The target is an aminopeptidase P family protein from Bdellovibrionota.

Target sequence: MAMQDFGENFDLKQFYHARDIARDMAHELASKITPGMVEDEAHDLYKKICVKHGVEKNWHPAKLRFGPNTLKDFKEVSDPYTLQEDDIFYVDIGPVISGHEADYGETFTLGSNFEHRHVADCSKKIFDEVSVYWKENKTPGPKLYEWAKARAKNYGYILNMGSDGHRIGDFPHHVFFKGAIIECDEELLPNAWILEIQLDHPKLKFGAFYEDILK

Starting binder sequence: HYTPAVRLLAKLYEQLDDAEFDLYINKQAYAKAKYYGDEKAGAILEIIETLKTIISILEEKIKIVRKLIAKE

Predicted complex (target, then binder):
Amino acid sequence: MAMQDFGENFDLKQFYHARDIARDMAHELASKITPGMVEDEAHDLYKKICVKHGVEKNWHPAKLRFGPNTLKDFKEVSDPYTLQEDDIFYVDIGPVISGHEADYGETFTLGSNFEHRHVADCSKKIFDEVSVYWKENKTPGPKLYEWAKARAKNYGYILNMGSDGHRIGDFPHHVFFKGAIIECDEELLPNAWILEIQLDHPKLKFGAFYEDILK
Amino acid sequence: HYTPAVRLLAKLYEQLDDAEFDLYINKQAYAKAKYYGDEKAGAILEIIETLKTIISILEEKIKIVRKLIAKE
């Protein structure tokens, strides 16, 4: 078994289908998140969305981060916070669908604050630029994140290294590798990894997150 | 095709995933209970310590099974 292998049940069409469903679930959840909510209410909504889609297993807990909690990494506990009329939040969900792991993360904004919109847009834009760089250079993990850090700085943001990319595939990917992208000194193979881009605003108390399959 | 040892490894990682998921959930609940002064904080902490023990046992089993696979 090699670090970048897939299991005996891996089917690329089912893998992409799982990802598409996860994105649809994330957008459905985001459409129901409104000012005055706390994160626990969003988690309750996610549970209902899982039931609706027949999702019985999540391979990681949902991360639903509001306002200042968008600066938190995976392991940190959110502070109490009520979503405001003009605000920012992200969703990060990992349903298992047809034996395949999905992992999708996206940032959404409420209201018209340019600073919220700009960091949210930049998280996706940097993800796309890093993906292109990887394809063109057949980039190993450490170099990829070094490059991503420089791109974040160029847009005026700090790349949060507490949100490392990781393996993905048919469940459970840990059979092959339980570590982060930055531990893979080999060329990163397509479809084996989730690229995570988490940006911190250098002065304001919020950030943004975007993640998807590196394909 | 997976060997019996690789199938056992996959099952152990599934169990580890479940335990780590539960640990994360209970850590969130503990932090909230402490913040609001909820008397249930002590009970949640006991659950957390039990989960840490379960995770440690699973990690040891995984090490053993990985050694067996490496000898194949």
């Amino acid at each position: 078994m090699a670090m970048q292998d897939f299991g005996e049940n891996f089917d690329l069409k089912q893998f992409y289908h799982a990802r598409d469903i996860a994105r649809d679930m994330a957008h459905e959840l985001a459409s129901k998140i409104t000012p005055g909510m706390v994160e626990d209410e969003a988690h309750d909504l996610y549970k209902k969305i899982c039931v609706k889609h027949g999702v019985e297993k999540n391979w990681h807990p949902a991360k639903l981060r509001f306002g200042p909690n968008t600066l938190k990494d995976f392991k940190e506990v959110s502070d109490p916070y009520t979503l405001q009329e003009d605000d920012i939040f992200y969703v990060d969900i990992g349903p298992v669908i047809s034996g395949h792991e999905a992992d999708y993360g996206e940032t959404f904004t409420l209201g018209s604050n340019f600073e919220h919109r700009h960091v949210a847009d930049c998280s996706k834009k940097i993800f796309d630029e890093v993906s292109v760089y990887w394809k063109e250079n057949k980039t190993p993990g450490p170099k990829l994140y070094e490059w991503a850090k420089a791109r974040a700085k160029n847009y005026g943001y700090i790349l949060n290294m507490g949100s490392d990319g990781h393996r993905i595939g048919d469940f459970p990917h840990h059979v092959f590798f339980k570590g982060a992208i930055i531990e893979c000194d080999e060329e990163l193979l397509p479809n084996a990894w989730i690229l995570e881009i988490q940006l911190d605003h250098p002065k304001l108390k919020f950030g943004a997150f975007y993640e998807d399959i590196l394909k | 095709h997976y060997t019996p040892a690789v199938r056992l490894l996959a099952k152990l990682y599934e169990q580890l995933d479940d335990a780590e998921f539960d640990l994360y959930i209970n850590k969130q609940a503990y932090a909230k209970a402490k913040y609001y002064g909820d008397e249930k904080a002590g009970a949640i902490l006991e659950i957390i310590e039990t989960l840490k023990t379960i995770i440690s046992i699973l990690e040891e089993k995984i090490k053993i099974v990985r050694k067996l696979i490496a000898k194949e």

All structures and outcomes described here are computed by a structural model and have not been verified by measurement.

The first step, F21H+Y24L, replaces two aromatic residues in the binder's first helix: Phe21, which rests against the target's Asn58, His60 and Pro61, and Tyr24, which also meets Pro61. Predicted affinity falls sharply. The model can no longer place the binder reliably, perhaps because the smaller side chains leave this loop poorly covered, though neither mutation can be blamed individually.

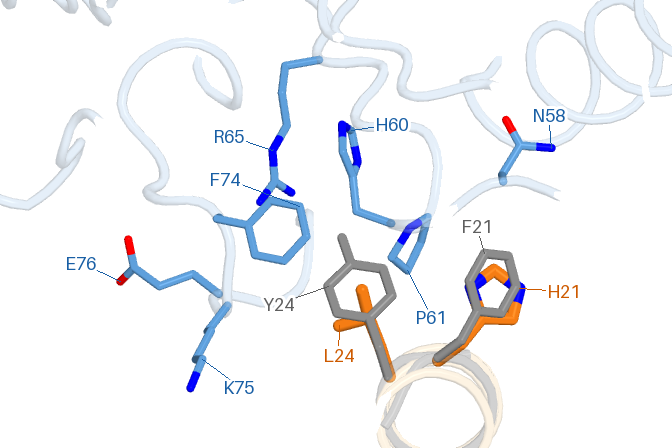
F21H+Y24L near the target's Asn58, His60 and Pro61, with old side chains in gray, new ones in orange and target residues in blue. Each close-up shows one of several predicted models, with close polar atoms joined by dashes; the text goes by what most predictions agree on, which may be fewer bonds.

Y24M changes only the binder's Tyr24, the ring beside the target's Pro61. This variant is a poorer predicted binder. Methionine keeps that contact and reaches the target's Phe74, so added hydrophobic contact alone seems insufficient here.

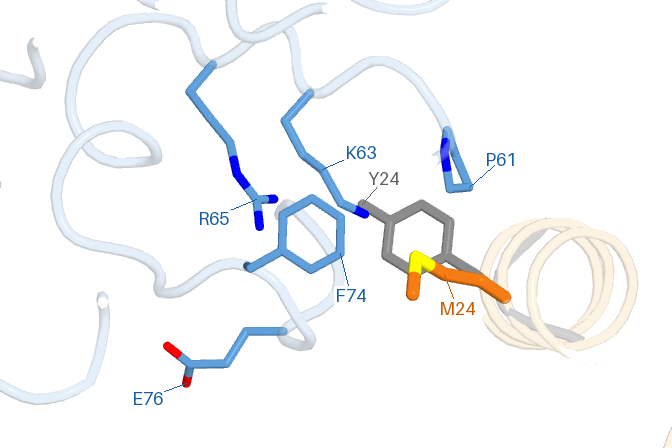
Y24M with the target's Pro61, Lys63 and Phe74.

R7L removes the binder arginine that forms a salt bridge with the target's Glu8. The mutation is predicted to impair binding. Leucine finds no lasting partner, and although the binder's Tyr2 gains a hydrogen bond to the Glu8 backbone, its Asp17 loses hold of the target's Lys57, Trp59 and Phe171. The charge pair may help anchor the helix.

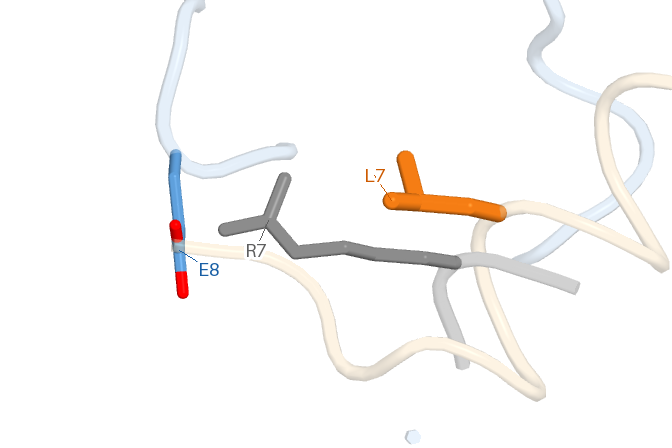
R7L beside the target's Glu8.

F21Y+Y24D returns to the binder's Phe21 and Tyr24, which share the target's Pro61. The pair is superior by the score and becomes the template. Tyr21 preserves the contacts with the target's Asn58, His60 and Pro61, while Asp24 stays against Pro61 and adds a salt bridge to the target's Lys63. That bridge plausibly outweighs a lost contact between the binder's Gln28 and the target's Val77, but neither mutation is tested alone.

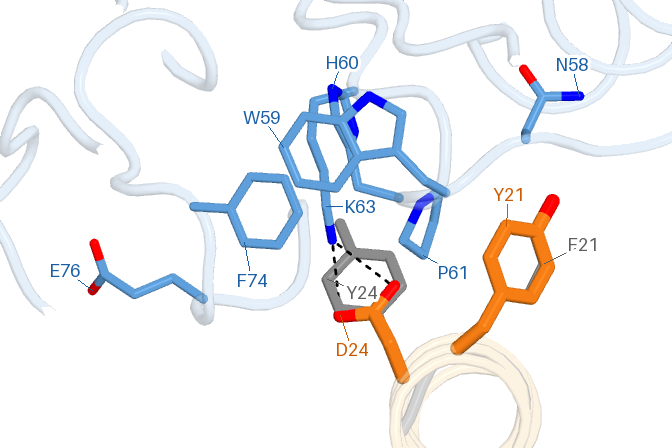
F21Y+Y24D with the target's Asn58, His60, Pro61 and Lys63.

In the next step, E20N neutralizes the binder glutamate paired with the target's Lys178. The design is predicted to bind far worse. Shorter and uncharged, asparagine makes no persistent contact, and the binder's Ala31 also slips from the target's Val77. The salt bridge appears important.

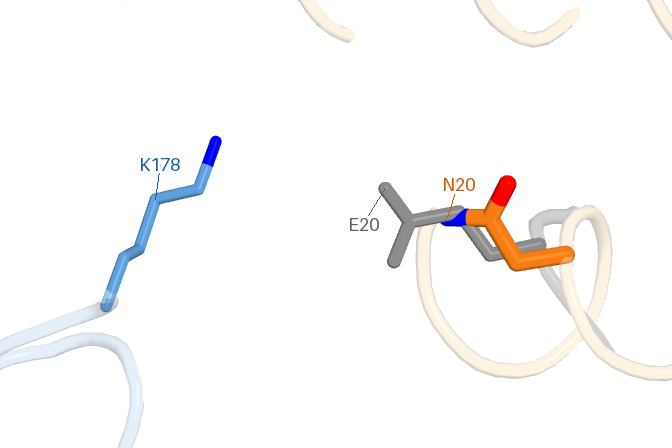
E20N beside the target's Lys178.

Q28M+I69V alters two binder residues at the margin of the interface: Gln28 grazes the target's His43, Lys63 and Val77, and Ile69, in the second helix, grazes Met1. The result is inferior by the score. Met28 only brushes Val77, Val69 remains peripheral, and the binder's Arg66 loses its hydrogen bond to the backbone of the target's His174. These small changes do not clearly explain the decline.

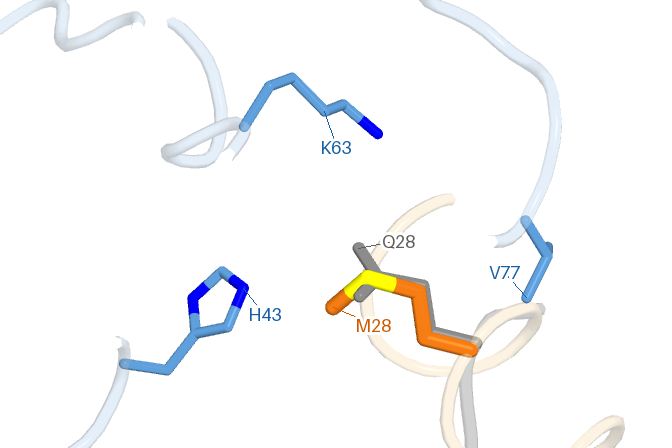
Q28M near the target's His43, Lys63 and Val77.

Y21S+Y35K exchanges the binder's Tyr21, on the target's Asn58, His60 and Pro61, and Tyr35, on the target's Pro80. Predicted affinity falls steeply, and no dependable binding arrangement emerges. Flat rings suit proline surfaces, and removing both probably costs too much packing, although their shares cannot be separated.

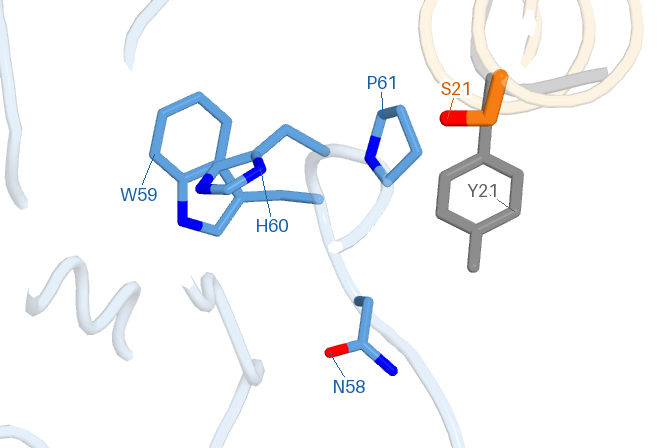
Y21S with the target's Asn58, Trp59, His60 and Pro61.

E20R+A31G reverses the binder charge facing the target's Lys178 and removes the methyl group touching the target's Val77. This is a much poorer predicted binder. Arg20 has no stable partner and Gly31 scarcely reaches Val77; new contacts from the binder's Ala10 and Gln28, to the target's Pro172 and Val77 respectively, do not compensate. As with E20N, losing the salt bridge is a likely cause, and glycine may also weaken the helix.

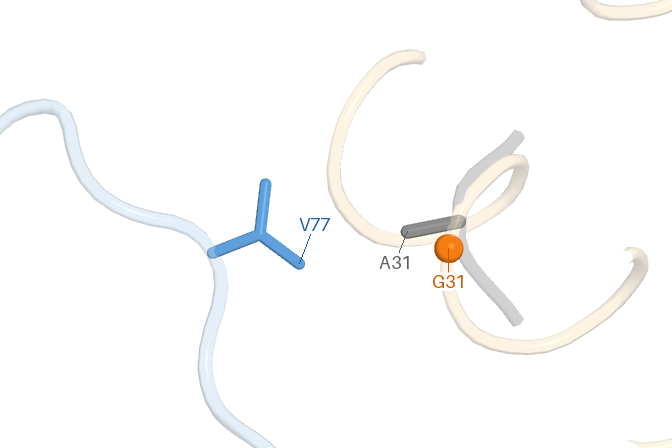
A31G beside the target's Val77.

A10V+K32F changes the binder's Ala10, just within reach of the target's Pro172 and Val175, and Lys32, which forms a salt bridge with the target's Asp40. Together they are predicted to improve binding, and both enter the template. Val10 settles against Pro172 and Val175, while Phe32 gives up the bridge to lie on the target's Asp79 and Pro80. The binder's Gln28 regains the target's Val77, and Gln28 and Tyr2 form hydrogen bonds to the backbones of the target's Ser78 and Glu8, respectively. Fuller nonpolar packing at either site could explain the gain.

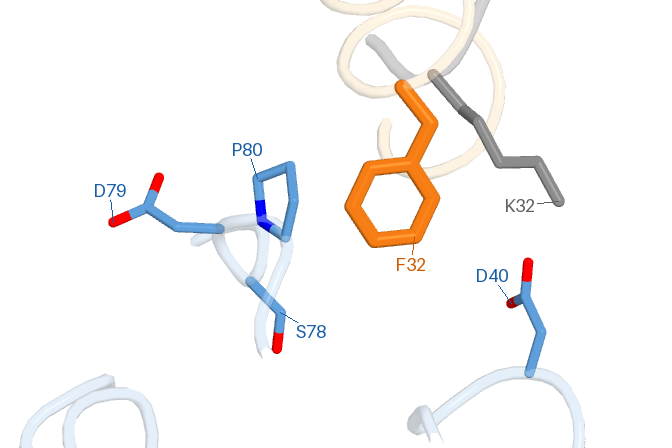
K32F with the target's Asp40, Ser78, Asp79 and Pro80.

Y21W enlarges the binder ring that covers the target's Asn58, His60 and Pro61. The variant is far inferior by the score. Tryptophan touches the same residues, and the only contact lost is between the binder's Phe32 and the target's Asp79. The contacts hardly account for so large a drop, though the bulkier ring may shift the helix.

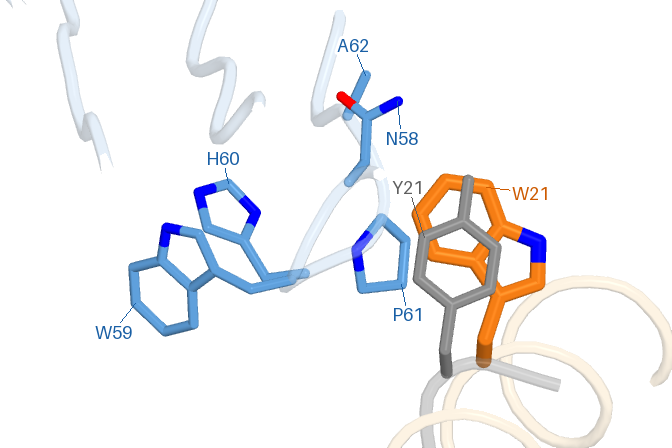
Y21W against the target's Asn58, Trp59, His60 and Pro61.

I25S+K27A shortens the binder's Ile25, which leans on the target's Pro61, and Lys27, which skims the target's Val77. Predicted affinity is essentially unchanged, and the template stays as it is. Ser25 loses its contact, Ala27 remains marginal, and the binder's Val6 leaves the target's Met1, suggesting that these contacts contribute little.

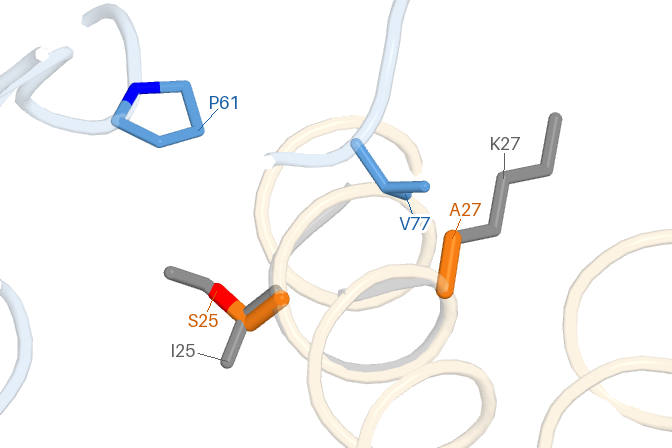
I25S+K27A near the target's Pro61 and Val77.

D18K puts a positive charge in place of the binder aspartate paired with the target's Lys57. The design is predicted to bind about as well as the template and is not retained. Lys18 engages nothing consistently, and the binder's Phe32 loses the target's Asp79. This salt bridge seems dispensable, possibly because water competes for it.

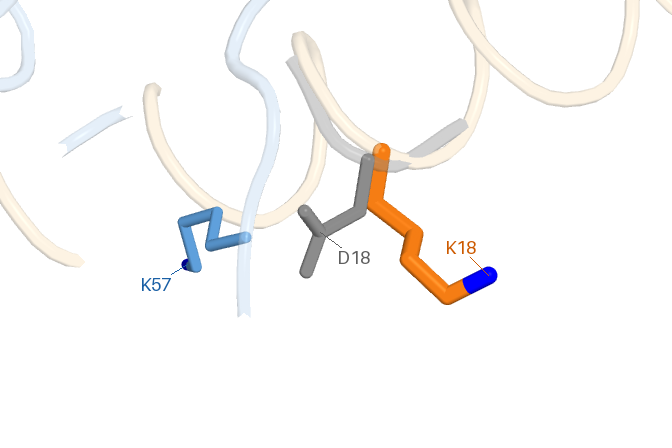
D18K beside the target's Lys57.

Y13H+L16F modifies the binder's Tyr13, lying across the target's Pro172, His174 and Val175, and Leu16, at the edge of the target's Lys178. The score hardly moves, so neither mutation is kept. His13 loses Pro172, while Phe16 lies along Lys178 and the binder's Asp17 gains contact with His174. Gains and losses may cancel.

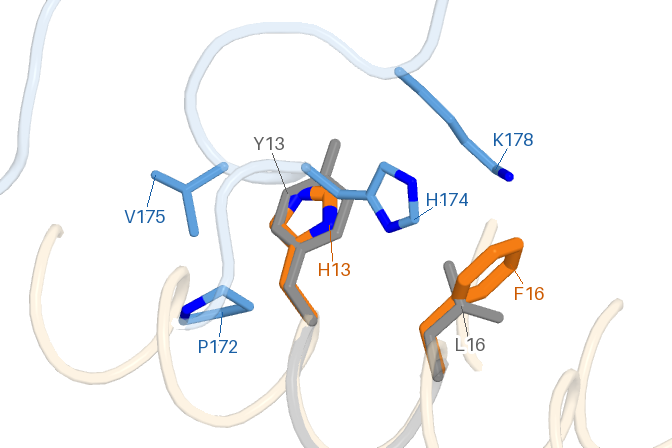
Y13H+L16F with the target's Pro172, His174, Val175 and Lys178.

D17N removes the charge from the binder's Asp17, which in the template touches the target's Phe171 and hydrogen-bonds to its His174. Predicted affinity rises, and the mutation joins the template. Asn17 forms hydrogen bonds with the target's Lys57 and the backbone of its Trp59, and nestles against Trp59 and Phe171. The binder's Leu16 gains the target's Lys178, while its Val10 loses Pro172. Unlike a carboxylate, the amide can donate hydrogen bonds and is easier to bury beside aromatic rings, which probably explains the benefit.

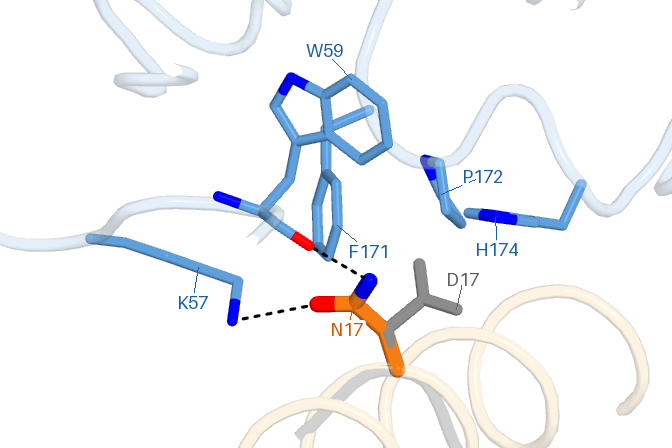
D17N among the target's Lys57, Trp59, Phe171 and His174.

H1V+F32W replaces the binder's terminal His1, in faint contact with the target's Glu8, and Phe32, on the target's Asp79 and Pro80. Predicted binding is comparable, leaving the template unchanged. Val1 stays peripheral, while Trp32 keeps Pro80, trades Asp79 for the target's Asp40 and hydrogen-bonds to the backbone of its Ser78. This site appears to tolerate a larger ring without rewarding it.

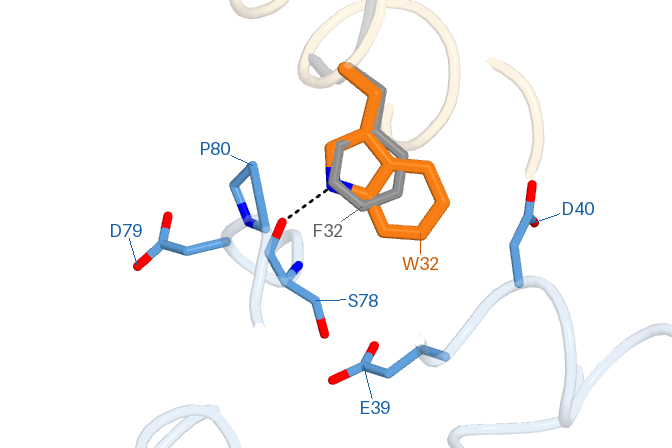
F32W with the target's Asp40, Ser78, Asp79 and Pro80.

The best design carries A10V+D17N+F21Y+Y24D+K32F. It is a far better predicted binder than the starting design, and the model is confident in its interface.

Final binder sequence: HYTPAVRLLVKLYEQLNDAEYDLDINKQAYAFAKYYGDEKAGAILEIIETLKTIISILEEKIKIVRKLIAKE

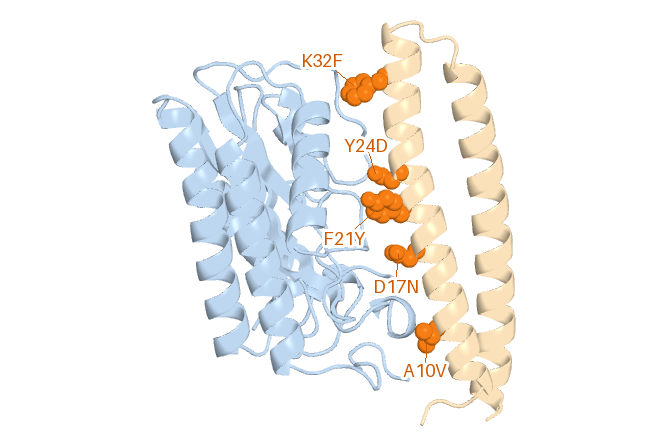
The final complex, with the target in pale blue, the binder in pale orange and side chains that differ from the start as orange spheres.

The predictions favor a binder whose first helix carries nearly the whole interface. Its most sensitive positions appear to be 20, which needs an acid facing the target's Lys178, and 21, which needs a ring the size of tyrosine or phenylalanine over the target's Asn58, His60 and Pro61. Arginine at binder position 7 suits the target's Glu8, and a neutral amide at 17 fits beside the target's Trp59 and Phe171. With support only from paired mutations, the model also favors aspartate at 24 for the target's Lys63, valine at 10 for its Val175, and aromatic residues at 32 and 35 around its Pro80. Binder positions 1, 18, 25 and 27 seem permissive. The predictions argue against removing the charges at 7 and 20, placing methionine at 24, enlarging 21 to tryptophan, or stripping its ring together with another aromatic contact.